# Antibody Fv against the HTH arsR-type domain-containing protein of Sphingomonadaceae

Target: MNALQVMSALAQTSRFEAFRVLVDALPEGMASSDIAAAIDTTPNTMSAHLAILERAGLVSSEKIGRSVIYRAETSTAEGLSEFLAHACQRGRTARKRHPAA

Starting Fv, heavy chain (HC) then light chain (LC): VH: QVQLVQSGAEVKKPGASVKVSCKASGYTFLYGMLSWVRQAPGQGIEWMGWIIQFYDVTNYAQKVQGRVTMTTDRSTSTAYMDLRSLRSDDTAVYYCARGAEDFGLDVSNPEGMDVWGQGTTVTVSS VL: DVVMTQSPLSLPVTLGQPASISCRSSQSVSLSKRNRFLNWFQQRPGQSPRRLIYKASNRDSGVPDRFSGSGSGTDFTLKISRVEAEDVGFYYCMQDFYDPTTFGGGTKVEIK

Backbone model:
Amino acid sequence: MNALQVMSALAQTSRFEAFRVLVDALPEGMASSDIAAAIDTTPNTMSAHLAILERAGLVSSEKIGRSVIYRAETSTAEGLSEFLAHACQRGRTARKRHPAA
Amino acid sequence: QVQLVQSGAEVKKPGASVKVSCKASGYTFLYGMLSWVRQAPGQGIEWMGWIIQFYDVTNYAQKVQGRVTMTTDRSTSTAYMDLRSLRSDDTAVYYCARGAEDFGLDVSNPEGMDVWGQGTTVTVSS
Amino acid sequence: DVVMTQSPLSLPVTLGQPASISCRSSQSVSLSKRNRFLNWFQQRPGQSPRRLIYKASNRDSGVPDRFSGSGSGTDFTLKISRVEAEDVGFYYCMQDFYDPTTFGGGTKVEIK
């Protein structure tokens, strides 16, 4: 998992909100136009944001009939959370080994 | 000044490929978005796709899906559109145009297709 | 795909007189009612397109104030208050609300 890529993909208001909306829509997912409506942006702009999120592994897409349905990949976000928690734990563990050297 | 300068005219046979370049100057190329369109002789403008440079993501028009690849070279601030398996109905003037969507890295130009290249004529004939 | 329909297809005008070009979209291209994703382009003979108007009514830098845009929802208009010889060419509307981006078929403006 590329933590910087995941953080970069989430570091924009519309992409962050789109991810949250998609988490709440699991397991069904949502079409791009419905996501765009939910966060008050255009479907064209949302398609670009979803392409960025998908490249980072934060969402996936599936063609169902004539629609493309997007779903959040919560494991990617959970991976980032674990990465950050581990990084902070290393700092605290390192301080315990050398607290007032 | 923002400029997009395209490569020169090409004459190709059916089945060949063409790669059109679009060199950008006057703005931060990496944080941008570029669209490619074409205009057949005596006809209107048809959108072909876009690329967002920083994220290296593309979106292609369904009509050319599978035959087109859009790429960039960050070191030269140049975008490329490669169209394969050319047919006579691919004869057109091809344009690159700057798309200025806010993608989280640069918010300076949110409106699309504000600056256009001069065009590249591609003629496909037997 | 959103179909953009322009009228008229050909618009002969007299120098110094007003001209009006209509663009109708098959679906609304307005977000919330005031943010309208409709653009106008001018293509002079032998040249690349040049954006004139963005978000329905905003003129680009360097575009003469005789050009104005209006409309909302599905119906949009480009007006030239007094046509000059340099205004000859094709005019295209474009929506960038829906994917894919789509253009109108064009309107040829010529001096009669």
């Amino acid at each position: 998992m590329n933590a910087l890529q995941v953080m970069s993909a989430l570091a924009q208001t519309s992409r962050f909100e789109a991810f949250r909306v998609l988490v709440d829509a699991l397991p069904e997912g949502m079409a791009s136009s419905d996501i765009a409506a939910a966060i008050d942006t255009t479907p064209n702009t949302m398609s670009a944001h979803l392409a960025i999120l998908e490249r980072a592994g934060l969402v996936s897409s599936e063609k169902i009939g004539r629609s493309v349905i997007y779903r959040a990949e919560t494991s990617t976000a959970e991976g980032l959370s674990e990465f950050l928690a581990h990084a902070c734990q290393r700092g605290r563990t390192a301080r315990k080994r050398h607290p007032a050297a | 000044q923002v400029q997009l300068v395209q490569s020169g005219a090409e004459v190709k046979k059916p089945g060949a490929s063409v790669k059109v370049s679009c060199k950008a100057s006057g703005y931060t190329f990496l944080y941008g978005m570029l669209s490619w369109v074409r205009q057949a002789p005596g006809q209107g403008i048809e959108w072909m796709g876009w690329i967002i440079q920083f994220y290296d993501v593309t979106n292609y028009a369904q009509k050319v899906q599978g035959r087109v690849t859009m790429t960039t070279d960050r070191s030269t601030s140049t975008a490329y559109m490669d169209l394969r398996s050319l047919r006579s109905d691919d004869t057109a003037v091809y344009y690159c145009a700057r798309g200025a969507e806010d993608f989280g890295l640069d918010v300076s130009n949110p409106e699309g297709m504000d600056v256009w290249g001069q065009g590249t004529t591609v003629t496909v004939s037997s | 795909d959103v179909v953009m329909t322009q009228s008229p297809l050909s618009l002969p005008v007299t120098l110094g007189q007003p001209a009006s070009i209509s663009c109708r979209s098959s679906q609304s291209v307005s977000l919330s009612k005031r943010n309208r994703f409709l653009n106008w382009f001018q293509q002079r003979p032998g040249q690349s397109p040049r954006r004139l108007i963005y978000k329905a009514s905003n003129r680009d830098s360097g575009v003469p104030d005789r050009f104005s845009g209006s409309g909302s929802g599905t119906d949009f208009t480009l007006k030239i208050s007094r046509v000059e010889a340099e205004d000859v060419g094709f005019y295209y509307c474009m929506q960038d609300f829906y994917d894919p981006t789509t253009f109108g078929g064009g309107t040829k403006v010529e001096i009669k």

Everything said here about structure and binding is the output of a structure prediction model; no assay has tested any of it. Residues are numbered sequentially along each chain, not by an antibody scheme.

## The site

ArsR-type helix-turn-helix domains are typically found in DNA-binding transcription regulators. The Fv sits on a mostly helical face of the target, running from Ser8 to Arg15 and from Pro43 to Arg55, with a loop at Asp40 to Thr42 along one edge.

In the starting design, the heavy chain covers the helices. HC Trp50 and HC Phe103 pack on target Ala48, and HC Phe103 also reaches target Ile52. HC Tyr55 hydrogen-bonds to target Arg15, HC Asp56 forms a salt bridge with target Arg55, and HC Val57 fits against target Ala51, Ile52 and Arg55. The light chain covers the loop edge, where LC Leu31, LC Phe37, LC Phe97 and LC Tyr98 lie against target Thr41, Thr42 and Pro43.

Each mutant below is built on the baseline, meaning the best design so far. The starting design is the first baseline.

## LC Phe97Tyr

LC Phe97 sits in CDR-L3. Its ring packs on target Thr42 and Pro43, and its backbone hydrogen-bonds with the backbone of target Asn44. The mutation adds a hydroxyl to the ring.

Here's what LC Phe97Tyr does to this binder: it is predicted to keep affinity about unchanged. The baseline stays as it is. Tyr97 repeats every contact of the phenylalanine, probably because the aromatic ring is kept and the hydroxyl finds no partner of its own.

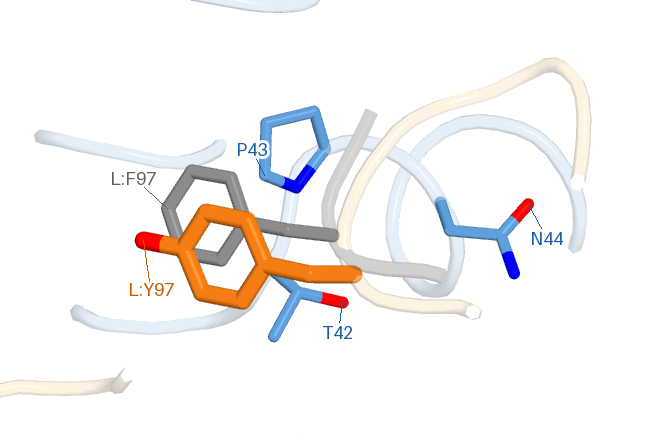
Close-up of LC Phe97Tyr with target Thr42, Pro43 and Asn44; the old side chain is gray, the new one orange and the target's residues blue. The close-ups each come from a single predicted structure, whose polar contacts are dashed; the description keeps to bonds found in a majority of the models.

## LC Tyr98Asp

Next door in CDR-L3, LC Tyr98 lays its ring on target Pro43. The mutation replaces that ring with a short, negatively charged side chain.

With LC Tyr98Asp, predicted binding weakens by a large margin, and the mutant is dropped. The model no longer places residue 98 with confidence. A likely reason is that a small charged group cannot replace an aromatic ring against a proline.

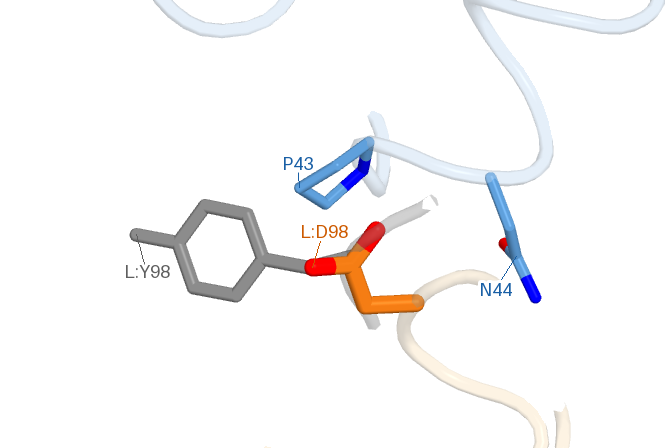
Close-up of LC Tyr98Asp with target Pro43 and Asn44.

## LC Phe37Leu and LC Phe97Gly

This mutant changes two light-chain residues. LC Phe37, in CDR-L1, packs on target Thr42. LC Phe97 packs on target Thr42 and Pro43 and pairs through its backbone with target Asn44.

The outcome of LC Phe37Leu with LC Phe97Gly is a plain predicted loss of binding to the target, so the baseline does not move. Neither new residue has a confident position. Glycine has no side chain with which to pack, which probably hurts, but the share due to each mutation is unknown.

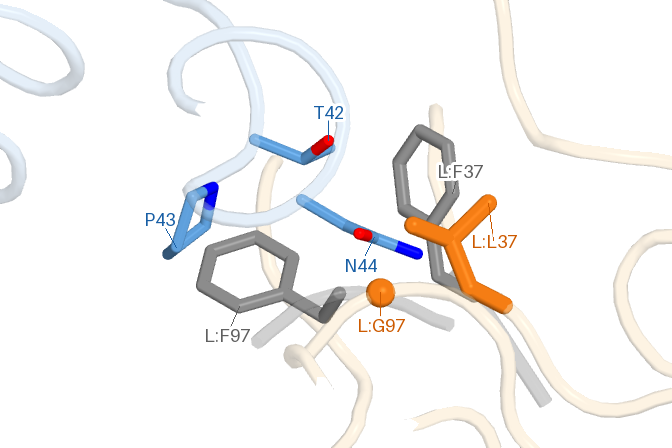
Close-up of LC Phe97Gly and LC Phe37Leu with target Thr42, Pro43 and Asn44.

## LC Leu31Lys

LC Leu31, in CDR-L1, packs on target Thr41 at the loop edge. The mutation puts a long, positively charged side chain beside target Asp40.

What the LC Leu31Lys variant does to predicted binding, relative to the baseline, is essentially nothing, and it is not kept. Yet Lys31 gains contacts: it forms a salt bridge with target Asp40, hydrogen-bonds to that residue's backbone, and still packs on target Thr41. The opposite charges suit each other, but the contacts do not explain why no gain follows.

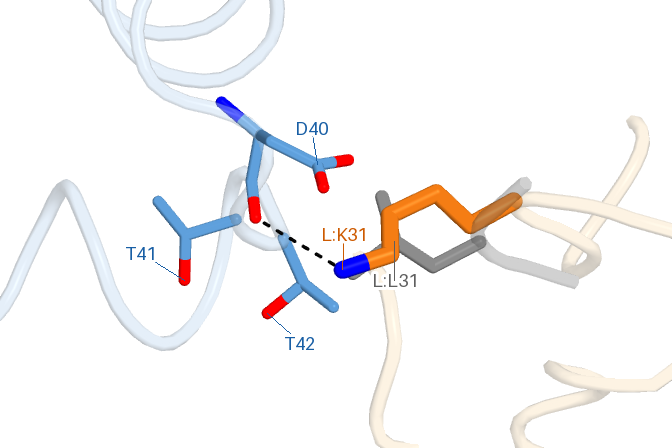
Close-up of LC Leu31Lys with target Asp40, Thr41 and Thr42.

## HC Val57Ile

HC Val57, in CDR-H2, packs on target Ala51, Ile52 and Arg55. The mutation keeps the side chain nonpolar and branched but makes it one carbon larger.

It is HC Val57Ile that is being evaluated, and the resulting binder is predicted to be a far looser binder of the target than the baseline, which stays in place. The position of Ile57 is not confidently predicted. Since polarity barely changes, size is the likelier problem: there may be no room for the extra carbon.

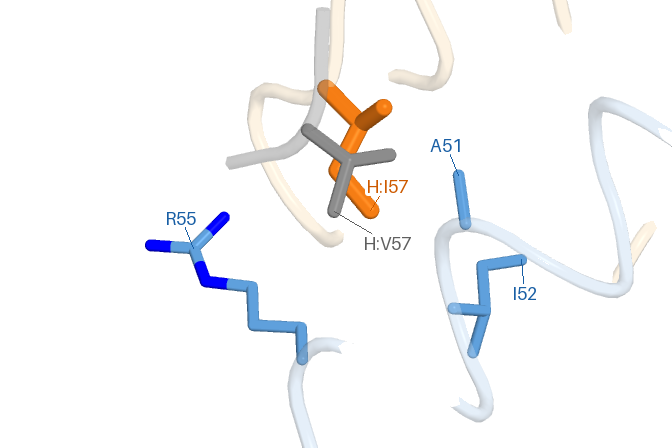
Close-up of HC Val57Ile with target Ala51, Ile52 and Arg55.

## HC Gly99Asp and HC Gly104Asn

Both mutations fall in CDR-H3. HC Gly99 has no steady contact with the target, while HC Gly104 only grazes target Ala11, Gln12 and Arg15.

If we introduce HC Gly99Asp and HC Gly104Asn, what the model shows is plainly tighter binding. Both mutations enter the new baseline. Asn104 now hydrogen-bonds to target Arg15, and the unchanged HC Asp106 gains a hydrogen bond to target Thr13. Asp99 still touches nothing steadily. A polar side chain facing an arginine is a plausible source of the gain, though the two mutations are not separated.

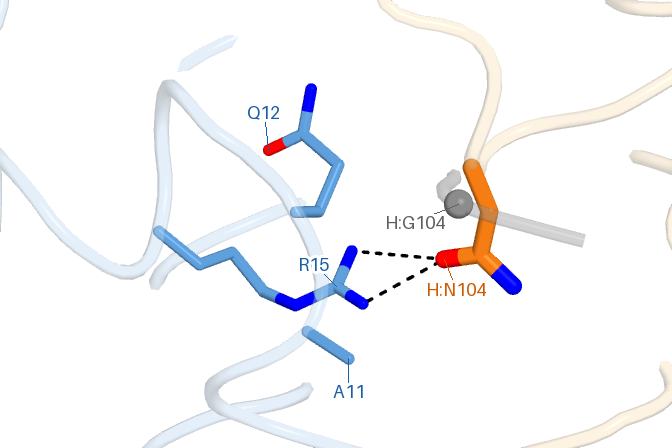
Close-up of HC Gly104Asn with target Ala11, Gln12 and Arg15.

## HC Phe103Lys and LC Phe37Lys

In the current baseline, HC Phe103 of CDR-H3 packs on target Ala48, His49 and Ile52, and LC Phe37 packs on target Thr42. This mutant puts a lysine at both positions.

Here's what HC Phe103Lys with LC Phe37Lys does to this binder: it lowers predicted affinity plainly, and the baseline is retained. Lys103 loses the packing and keeps only a backbone hydrogen bond to target Arg15, while HC Asn104 loses its own bond to that arginine. Lys37 still packs on target Thr42, and LC Asp96 gains a hydrogen bond to target Asn44. Trading a ring for a charge over a largely nonpolar patch probably costs binding, but the pair cannot be split.

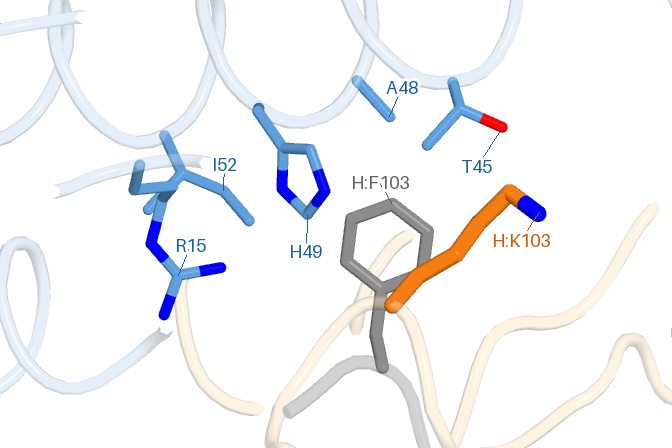
Close-up of HC Phe103Lys with target Arg15, Thr45, Ala48, His49 and Ile52.

## HC Tyr55Val and LC Leu31Tyr

HC Tyr55, in CDR-H2, is among the busiest residues in the baseline. Its side chain hydrogen-bonds to target Arg15 and to the backbone of target Ser8, its ring packs on Ser8, Arg15 and Ile52 of the target, and its backbone bonds to target Arg55. LC Leu31 packs on target Thr41.

With HC Tyr55Val and LC Leu31Tyr, predicted binding weakens greatly, and neither mutation is kept. Both new residues lack a confident position. Valine has no polar group to replace tyrosine's side-chain hydrogen bonds, a likely part of the loss; what Tyr31 contributes is unclear.

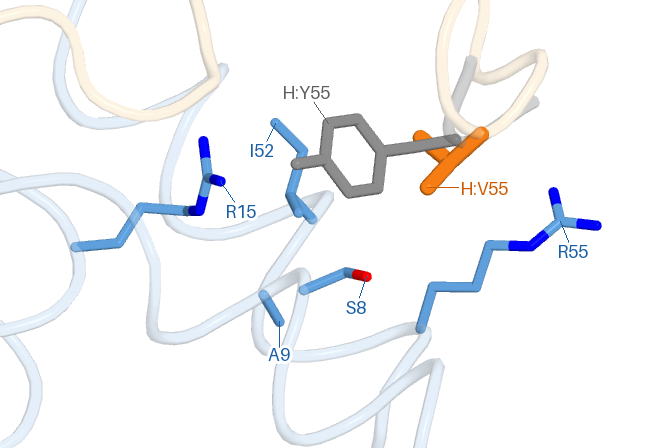
Close-up of HC Tyr55Val with target Ser8, Ala9, Arg15, Ile52 and Arg55.

## LC Phe97Leu

Here LC Phe97, packed on target Thr42 and Pro43, becomes a leucine: still nonpolar, but without a ring.

The outcome of LC Phe97Leu is a large predicted loss of binding to the target, and the baseline stands. Leu97 itself keeps the same listed contacts, including the backbone pairing with target Asn44. The losses lie elsewhere: HC Tyr55 no longer bonds to the backbone of target Ser8, and LC Leu31 leaves target Thr41. The contacts do not fully explain so large a drop, though the missing aromatic ring is a reasonable suspect.

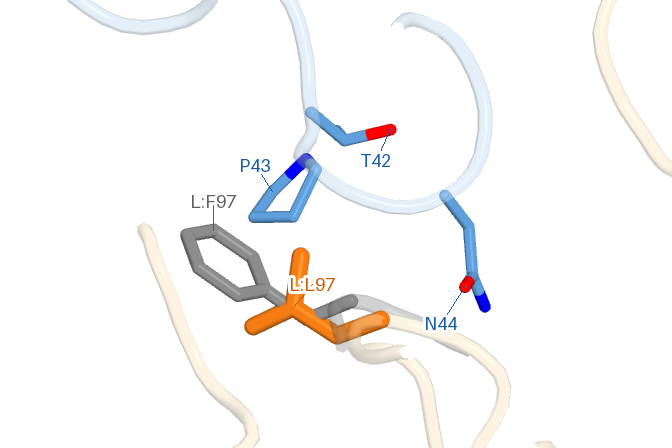
Close-up of LC Phe97Leu with target Thr42, Pro43 and Asn44.

## LC Phe37Met

LC Phe37 packs on target Thr42. The mutation swaps its ring for a flexible, unbranched, nonpolar chain.

What the LC Phe37Met variant does to predicted binding, relative to the baseline, is plainly improve it, and Met37 joins the baseline. It packs on target Thr42 as before, while LC Asp99 gives up its contact with target Asn44. The contact changes do not account for the gain; methionine's flexibility may let it settle better here.

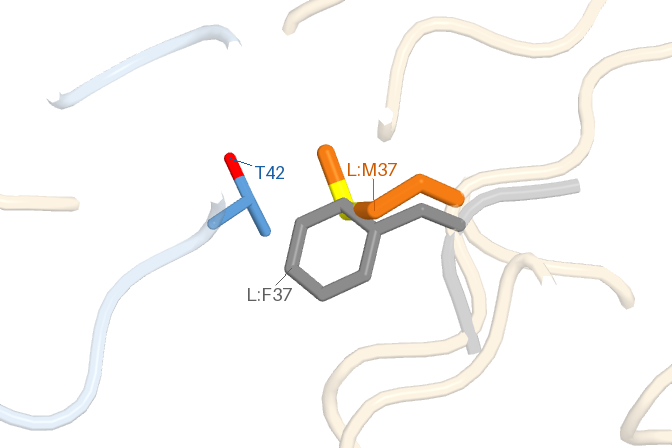
Close-up of LC Phe37Met with target Thr42.

## HC Phe103Trp and HC Leu105Tyr

Both mutations enlarge CDR-H3 side chains. HC Phe103 packs on target Ala48, His49 and Ile52, and HC Leu105 just brushes target Gln12.

It is HC Phe103Trp with HC Leu105Tyr that is being evaluated, and the resulting binder is predicted to be a much looser binder of the target than the baseline, which is unchanged. Trp103 keeps the packing and Tyr105 only grazes target Ala11 and Gln12. However, HC Asn104 loses its bond to target Arg15 and HC Asp106 its bond to target Thr13. The added bulk may disturb the loop, but which mutation is responsible is unknown.

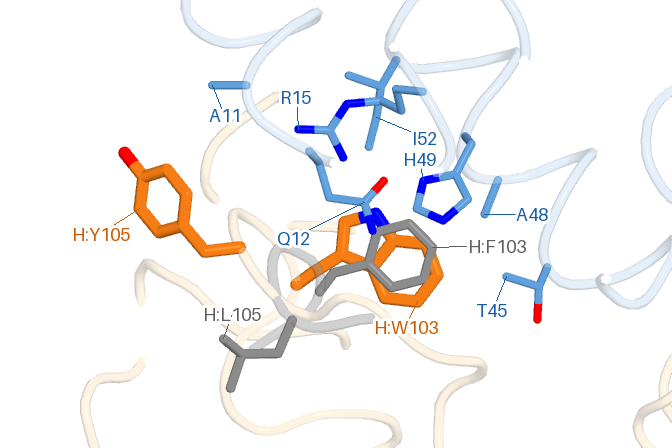
Close-up of HC Phe103Trp and HC Leu105Tyr with target Ala11, Gln12, Arg15, Thr45, Ala48, His49 and Ile52.

## HC Phe103His and LC Tyr98Met

HC Phe103 again packs on target Ala48, His49 and Ile52, and LC Tyr98 packs on target Pro43. The mutant places a smaller, more polar ring at the first position and a flexible nonpolar chain at the second.

If we introduce HC Phe103His and LC Tyr98Met, what the model shows is far looser binding, and the baseline remains. Neither residue is placed with confidence. Histidine's polarity may suit the nonpolar patch poorly, but the two effects are not separated.

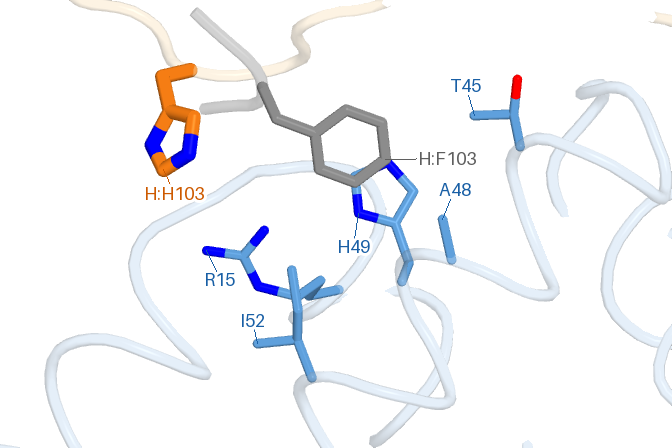
HC Phe103His, with the variant laid onto the earlier design's pose, beside target Arg15, Thr45, Ala48, His49 and Ile52.

## HC Phe103Tyr and HC Asn104Phe

HC Phe103 holds its place on target Ala48, His49 and Ile52, and HC Asn104 hydrogen-bonds to target Arg15. This mutant adds a hydroxyl at 103 and swaps the polar side chain at 104 for a ring.

Here's what HC Phe103Tyr with HC Asn104Phe does to this binder: it plainly lowers predicted affinity, and the mutant is set aside. Tyr103 keeps target Ala48 and His49 but loses Ile52, and its backbone bonds to target Arg15. Phe104 only skims target Ser8, Gln12 and Arg15, and HC Asp106 loses its bond to target Thr13. Phenylalanine's side chain cannot hydrogen-bond as asparagine's does, which probably contributes.

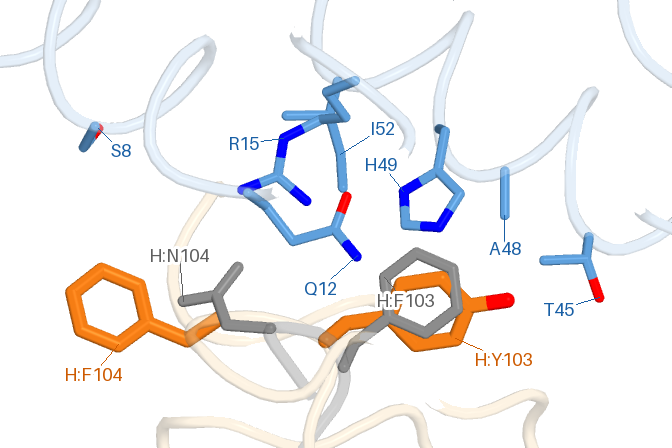
Close-up of HC Phe103Tyr and HC Asn104Phe with target Ser8, Gln12, Arg15, Thr45, Ala48, His49 and Ile52.

## HC Tyr55Val and HC Glu111Lys

HC Tyr55 has the same contacts with target Ser8, Arg15, Ile52 and Arg55 as described above. HC Glu111, in CDR-H3, has no steady contact, and the mutation reverses its charge.

With HC Tyr55Val and HC Glu111Lys, predicted binding weakens by a large margin, and the baseline holds. Neither new residue has a confident position. The lost side-chain hydrogen bonds of HC Tyr55 are again a likely factor, though the charge reversal could also matter.

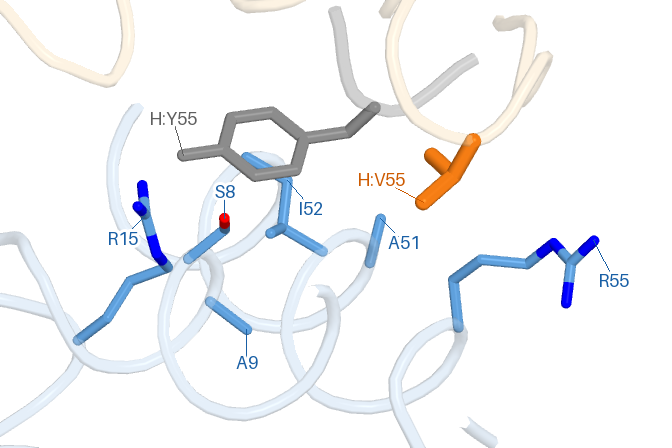
Close-up of HC Tyr55Val with target Ser8, Ala9, Arg15, Ala51, Ile52 and Arg55.

## HC Leu105Lys and LC Phe97Tyr

HC Leu105 brushes target Gln12, and LC Phe97 packs on target Thr42 and Pro43. The first mutation brings in a positive charge; the second adds a hydroxyl to the ring.

The outcome of HC Leu105Lys with LC Phe97Tyr is a plain predicted gain in binding to the target, and both mutations enter the baseline. Lys105 makes a backbone hydrogen bond to target Gln12, while Tyr97 repeats the contacts of the phenylalanine. LC Phe97Tyr alone is about neutral in the starting design, so HC Leu105Lys is the likelier source, though the background differs.

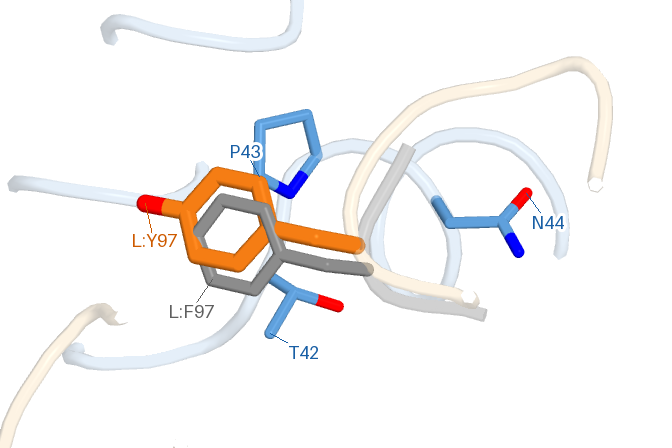
Close-up of LC Phe97Tyr with target Thr42, Pro43 and Asn44.

## The overall best design

The last baseline is the overall best, and its predicted binding is far stronger than that of the starting design. It carries HC Gly99Asp, HC Gly104Asn, HC Leu105Lys, LC Phe37Met and LC Phe97Tyr. The model is moderately confident in its interface.

Final Fv, HC then LC: VH: QVQLVQSGAEVKKPGASVKVSCKASGYTFLYGMLSWVRQAPGQGIEWMGWIIQFYDVTNYAQKVQGRVTMTTDRSTSTAYMDLRSLRSDDTAVYYCARDAEDFNKDVSNPEGMDVWGQGTTVTVSS VL: DVVMTQSPLSLPVTLGQPASISCRSSQSVSLSKRNRMLNWFQQRPGQSPRRLIYKASNRDSGVPDRFSGSGSGTDFTLKISRVEAEDVGFYYCMQDYYDPTTFGGGTKVEIK

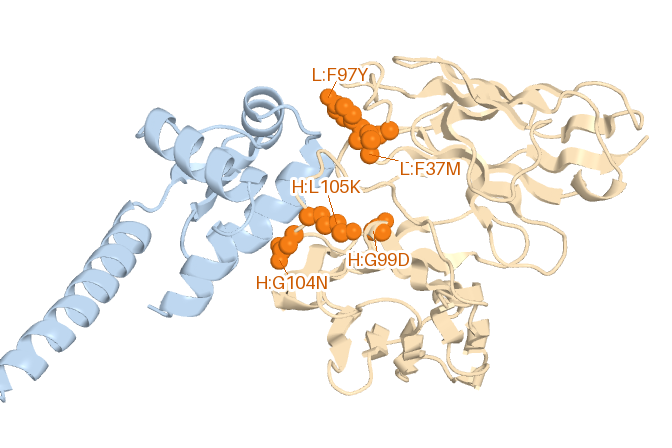
The whole final complex, with the target pale blue, the binder pale orange and the side chains that differ from the start shown as orange spheres.

## What this target wants from a binder

Over the helices, the predictions favor keeping a tyrosine at HC 55, where it serves target Ser8, Arg15 and Ile52; valine fails there twice, each time alongside another mutation. They favor a compact valine at HC 57, since isoleucine alone is costly. HC Asp56, paired with target Arg55, and HC Trp50, on target Ala48, are never varied, so their importance is only presumed.

At HC 103, phenylalanine is the safest choice over target Ala48, His49 and Ile52. Lysine, tryptophan, histidine and tyrosine all appear in weaker mutants, but always with a partner mutation. At HC 104, a polar asparagine facing target Arg15 is favored, and lysine at HC 105 looks useful, both with the doubt that comes from paired changes.

Along the loop edge, the predictions favor an aromatic side chain at LC 97, where phenylalanine and tyrosine serve about equally and leucine does not. Tyrosine suits LC 98 against target Pro43, and an acid there should be avoided. LC 37 prefers methionine to phenylalanine against target Thr42. LC 31 tolerates either leucine or lysine, so a new salt bridge to target Asp40 is no guarantee of tighter predicted binding.